Client: My target is an anti-anti-sigma factor from Streptomycetaceae: MTTSSDPRSSSSSTAPATGSVHDLLLTVRGELDYASSPELLDQAAEALHHRGESTDMAVDCQELTFIDSVGLSALLEIHRDAAAVGVAVHVTGVGPRLEKILRTTGTYTHLTGHDPTEPTD

My starting design is a 78-residue minibinder: NALEMLIEYIRRNSDDPEEAGKLIIAFFDVLNEDDGDDDEEIMDKVIRRVRKNDGKYSKDRLRYAIDYFWRFLRFLAQ

Predicted structure:
Amino acid sequence: MTTSSDPRSSSSSTAPATGSVHDLLLTVRGELDYASSPELLDQAAEALHHRGESTDMAVDCQELTFIDSVGLSALLEIHRDAAAVGVAVHVTGVGPRLEKILRTTGTYTHLTGHDPTEPTD
Amino acid sequence: NALEMLIEYIRRNSDDPEEAGKLIIAFFDVLNEDDGDDDEEIMDKVIRRVRKNDGKYSKDRLRYAIDYFWRFLRFLAQ
């Protein structure tokens, strides 16, 4: 029954590992700027439109190499648009350079959901 | 919302919207090149980059504008 011929064995049909994968995933590679932001925004809108019961979205920036004000604005817009439909957004794959950029611009906690000090009112 | 406030900052707090745009572009360029610079070094690099490309902007005016913009961003991060 648990062999690969099991009637219940659609591969990947089981839920992912606990806490491992957000319900929705966007991936950013290379530069996030004026030229690339429209595609990311379109992908986010599509994911949110087809979200079903999903309540979480990850924006994986592990391979991000450059971000400017337009790119940062796109991430903030995705965060806002998702929140409007009940989806929490987390920017992930944050290396030291992106972390410095997000902290320097004051967007780190908002976009990553990380708070070194637990938030209070 | 931080994005809306950033756009409004550019619209409201610059008698020269082109200056504001150049500052923001240079600011992010410097941040993407950053190799452990402190805040003053970042500010100096931004000023030099803007003035290198367009020398009509005074250092003192640019420093004031960057300092105000940066304080504004930090305020949003509370």

How does it sit on the target?

Consultant: It has no reliably predicted placement. All structures and outcomes here are computed predictions, not experimental results. Each trial is compared with the template, the best design so far.

Client: Is the F28T variant worth synthesizing for tighter binding?

Consultant: No, it is predicted to bind worse. A small polar side chain replaces an aromatic ring in helix 2, but neither version docks convincingly, so contacts cannot say why.

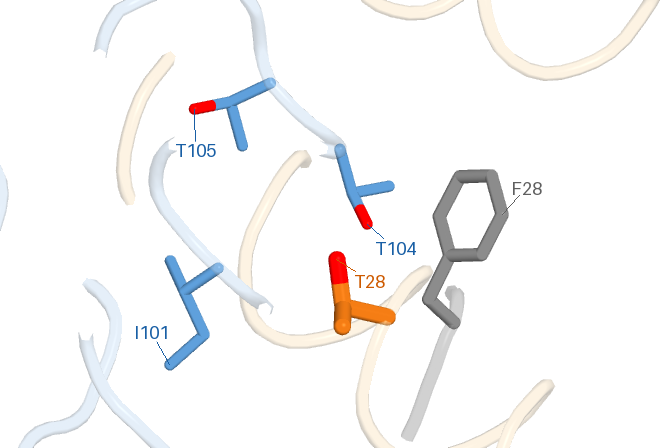
F28T near target I101, T104 and T105, with the old binder overlaid on the new pose, the old side chain gray, the new orange and target residues blue. In every panel, a dashed line is a polar contact in that particular model; a bond that most other predictions lack is treated as absent in the text.

Client: What would you expect L3R+E4D+N32L to do to binding?

Consultant: Probably weaken it. Helix 1 gains a positive charge and a shorter acid, and helix 2 loses an amide. The placement remains too uncertain to interpret.

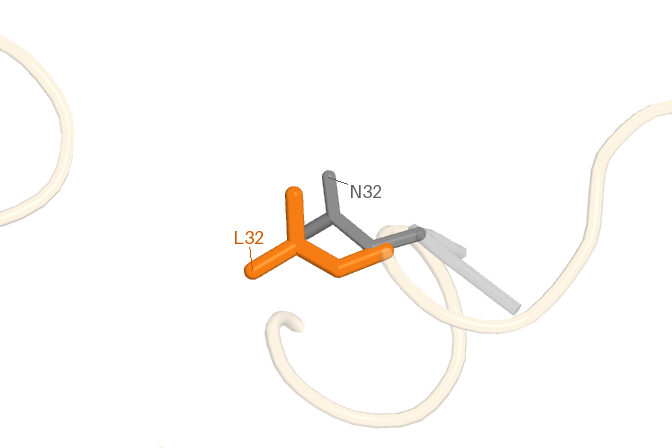
N32L, with the binders overlaid and no target residue near enough to draw.

Client: Does D60E+Y68A weaken or strengthen the association?

Consultant: It is predicted to strengthen it, and becomes the template. Neither new helix 4 residue holds a steady target contact. Removing the bulky tyrosine may let the helix approach, but the substitutions are not tested separately.

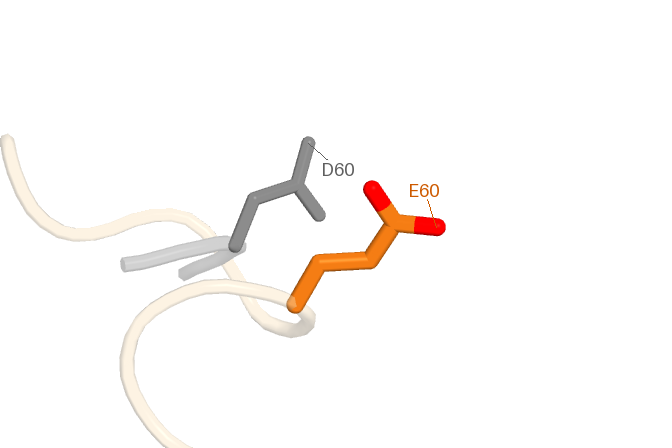
D60E, with no target residue within drawing distance.

Client: Is L6F+L31P predicted to bind more strongly?

Consultant: No, it appears to bind more weakly. In the template, L6 in helix 1 grazes target S69, and L31 rests against target I101 and T104. The variant has no dependable placement, perhaps because proline disrupts helix 2.

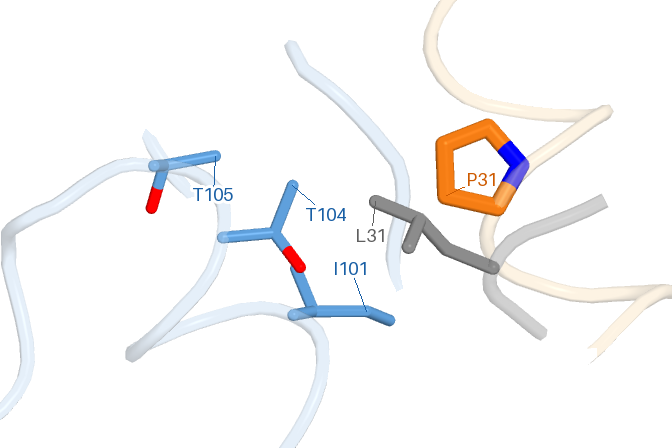
L31P beside target I101, T104 and T105.

Client: Is F72I worth making?

Consultant: No, on this template it is predicted to bind far worse. Binder F72, in helix 4, has no consistent target contact, yet docking becomes uncertain with the smaller isoleucine. The contacts leave this unexplained.

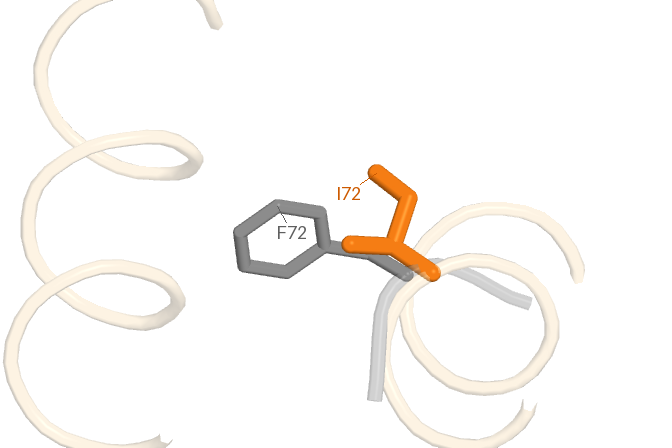
F72I overlaid on the earlier pose, with no target residue close enough to show.

Client: What should I expect from I24V?

Consultant: Probably weaker binding. Both residues just brush target S69 from helix 2, so the contacts do not reveal why losing a methyl group matters.

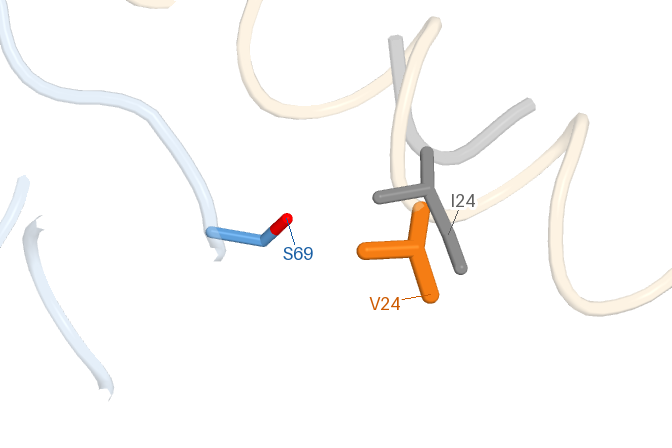
I24V beside target S69.

Client: Does N32I+A77Y strengthen or weaken the association?

Consultant: It is expected to weaken it, and the placement becomes unclear. Binder N32 lies against target F66 and hydrogen-bonds to the backbone of target I67, with a backbone hydrogen bond to target R97 too. Isoleucine's side chain cannot hydrogen-bond. Tyrosine might also disturb the backbone hydrogen bond between A77, in helix 4, and target H110.

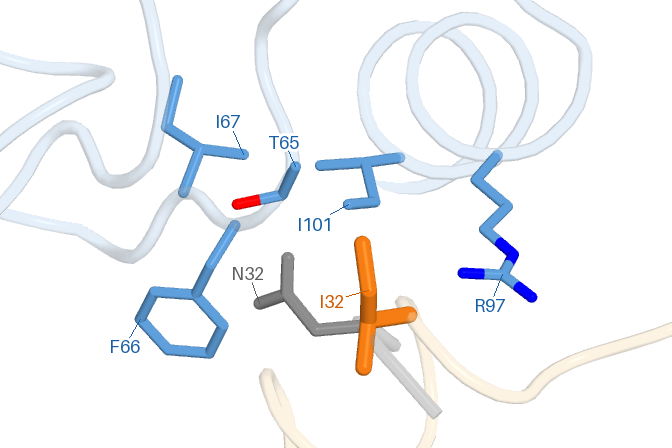
N32I among target F66, I67 and R97.

Client: Is F28N+R74H predicted to bind more tightly?

Consultant: No, it appears far weaker, with no settled pose. Binder F28 nestles against target D68, S69, L72 and T105, whereas R74 in helix 4 only skims target G106. Losing the ring is the likelier cause, though unproven.

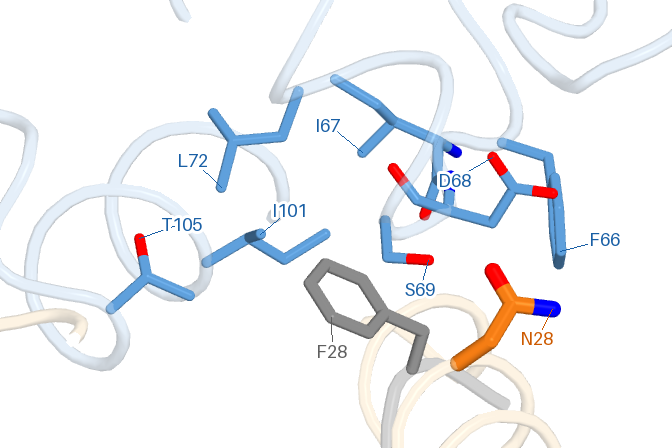
F28N overlaid on the earlier pose, near target D68, S69, L72 and T105.

Client: Would F28Y+L31A+Q78L be worth synthesizing?

Consultant: No, it probably binds far worse. The added hydroxyl may fit poorly where binder F28 sits, and alanine offers less surface to target I101 and T104. The binder's terminal Q78 hardly reaches target H110. Without a trustworthy pose for the variant, these explanations are tentative.

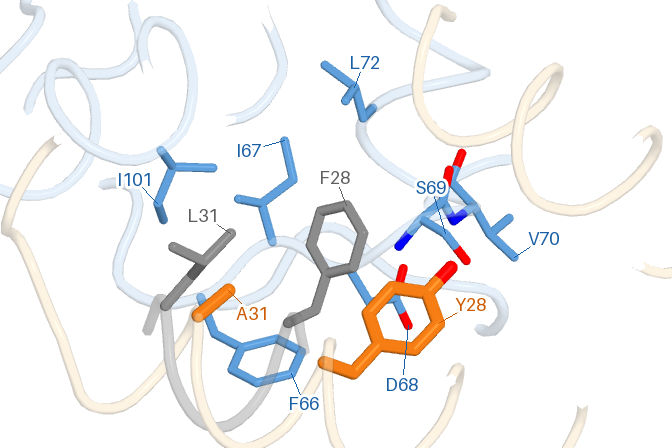
F28Y+L31A overlaid on the earlier pose, near target S69, L72 and I101.

Client: What would V46A+K52R+A65S do to binding, if anything?

Consultant: Probably strengthen it greatly, so this becomes the template. In helix 4, S65 gains a backbone hydrogen bond with target S69, where alanine has no lasting contact. Positions 46 and 52, in helix 3, make no steady target contact before or after.

The pose also shifts. Binder L3 now meets target T105, and binder R61 and Y64 meet target Y34, while binder W70 and L73 leave target T104 and T105, respectively. This reseating may explain the gain, but no single substitution can be credited.

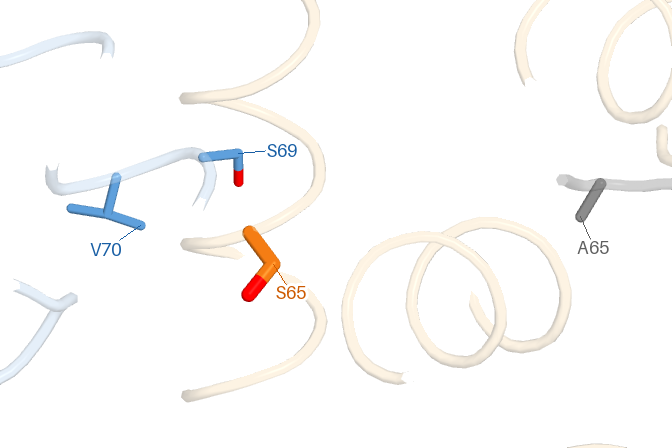
A65S near target S69 and V70, with the old binder overlaid on the new pose.

Client: Does L3V+L31R weaken or strengthen the association?

Consultant: It weakens it sharply in the prediction. Binder V3 keeps target T105 and adds T104, but R31 keeps target I101, loses T104 and brings positive charge near target K100. Repulsion plausibly contributes, and the bond from binder S65 to target S69 also disappears.

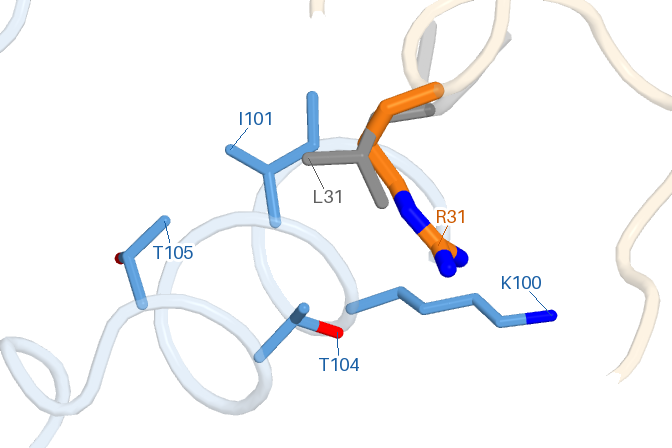
L31R near target K100, I101 and T104.

Client: Is D29W+N32D predicted to bind more strongly?

Consultant: No, it appears much weaker. In helix 2, tryptophan turns a glancing contact with target F66 into packing. Binder D32 retains target F66 and R97 but loses the hydrogen bond to the I67 backbone, possibly because aspartate lacks asparagine's donor group.

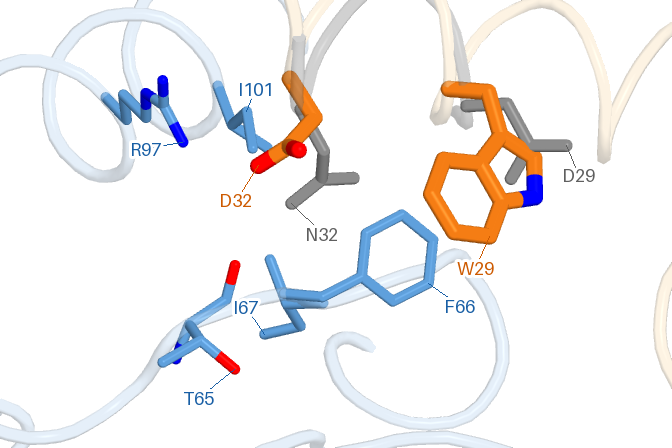
D29W+N32D beside target F66, I67 and R97.

Client: Is Y64K worth making for tighter binding?

Consultant: Yes, it is predicted to bind better and becomes the template. Both side chains lean on target Y34 from helix 4. Lysine's long chain and positive charge may suit that aromatic ring, although the contacts alone do not distinguish them.

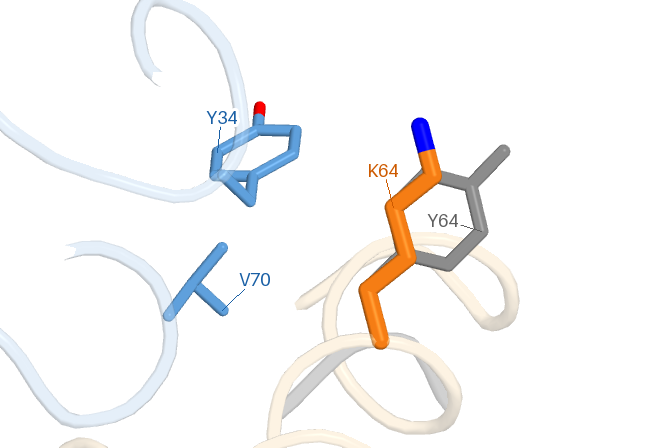
Y64K beside target Y34 and V70.

Client: What do you expect from A2L+R61L+L76N?

Consultant: Probably weaker binding. Binder L2 presses more fully on target T104, and L61 keeps target Y34. Binder N76 trades light contacts with target T105, G106 and T107 for a hydrogen bond to the T105 backbone. Losing arginine's charge or partly burying an amide might outweigh the additions.

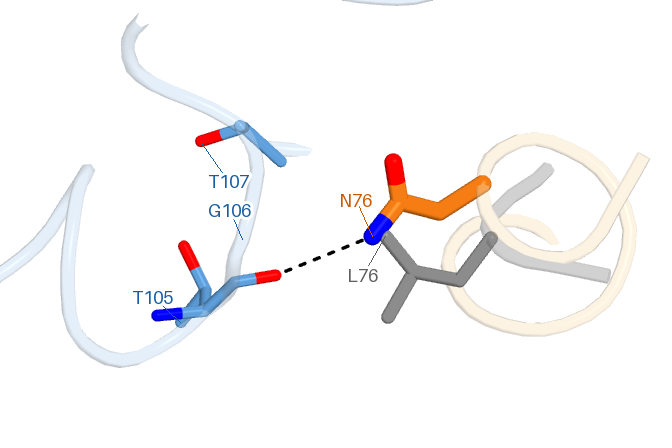
Binder L76N near target T105, G106 and T107.

Client: Which way does L31Q+K64T move the association?

Consultant: Toward much weaker predicted binding. Binder Q31 still meets target I101 and T104, while T64 keeps target Y34 and adds V70. The cost may be chemical: a polar amide against isoleucine, or no positive charge beside the ring.

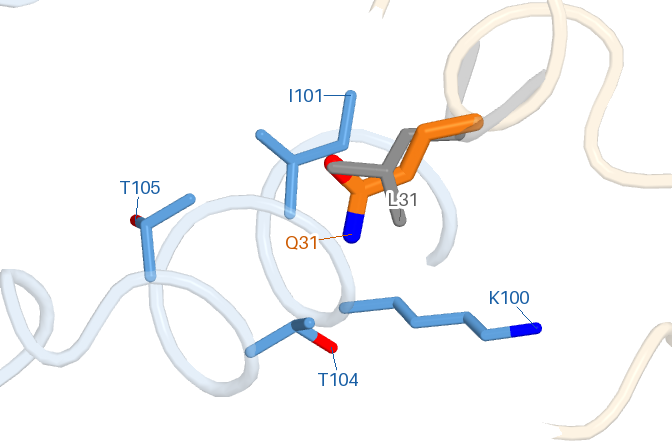
L31Q near target K100, I101 and T104.

Client: Is M43L+F72I predicted to bind more strongly?

Consultant: Yes, it appears stronger and is carried forward. Position 43, in helix 3, has no steady target contact either way. In this template, binder F72 lies against target L72, L76, T105 and T107, whereas I72 meets target S69, L72 and S73. F72I alone fares far worse on the earlier template, so the shifted pose or M43L may make the difference.

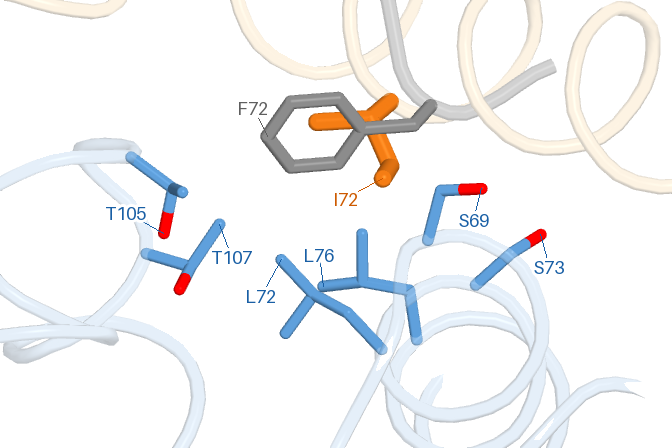
Binder F72I among target S69, L72, S73 and L76.

Client: Which design is best overall?

Consultant: The one carrying M43L+V46A+K52R+D60E+Y64K+A65S+Y68A+F72I, which has a confidently modelled interface and is predicted to bind far better than the start: NALEMLIEYIRRNSDDPEEAGKLIIAFFDVLNEDDGDDDEEILDKAIRRVRRNDGKYSKERLRKSIDAFWRILRFLAQ

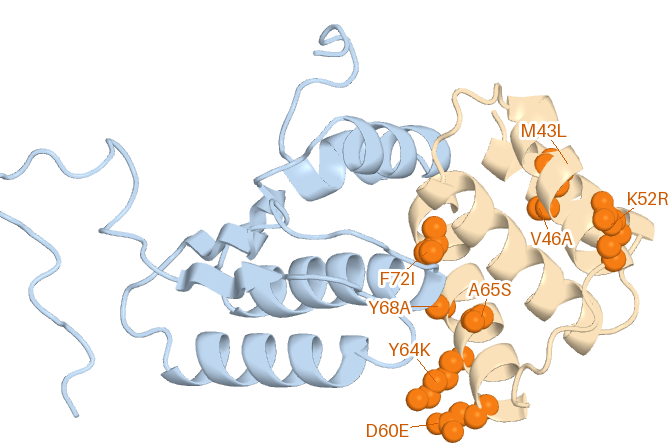
The final complex, with the target pale blue, the binder pale orange and side chains that differ from the start as orange spheres.

Client: What does this target want from a binder?

Consultant: On helix 2, the predictions favor aromatic F28 against target L72 and T105, hydrophobic L31 against target I101 and T104, and the N32 amide at the backbone of target I67. Nearby, binder D34 forms a salt bridge and D37 a backbone hydrogen bond with target K100, though neither is varied. From helix 1, L3 covers target T105.

On helix 4, they favor long, positive R61 and K64 at target Y34, and small S65 and A68 near target S69. Binder R71 hydrogen-bonds to target S73, while hydrophobic I72, F75 and L76 meet target L72, L76 and G106, respectively.

They disfavor small polar residues at binder position 28, proline, alanine or polar residues at 31, especially positive charge near target K100, and losing the amide at 32. Most of these preferences are inferred from combined substitutions, and may change with the pose.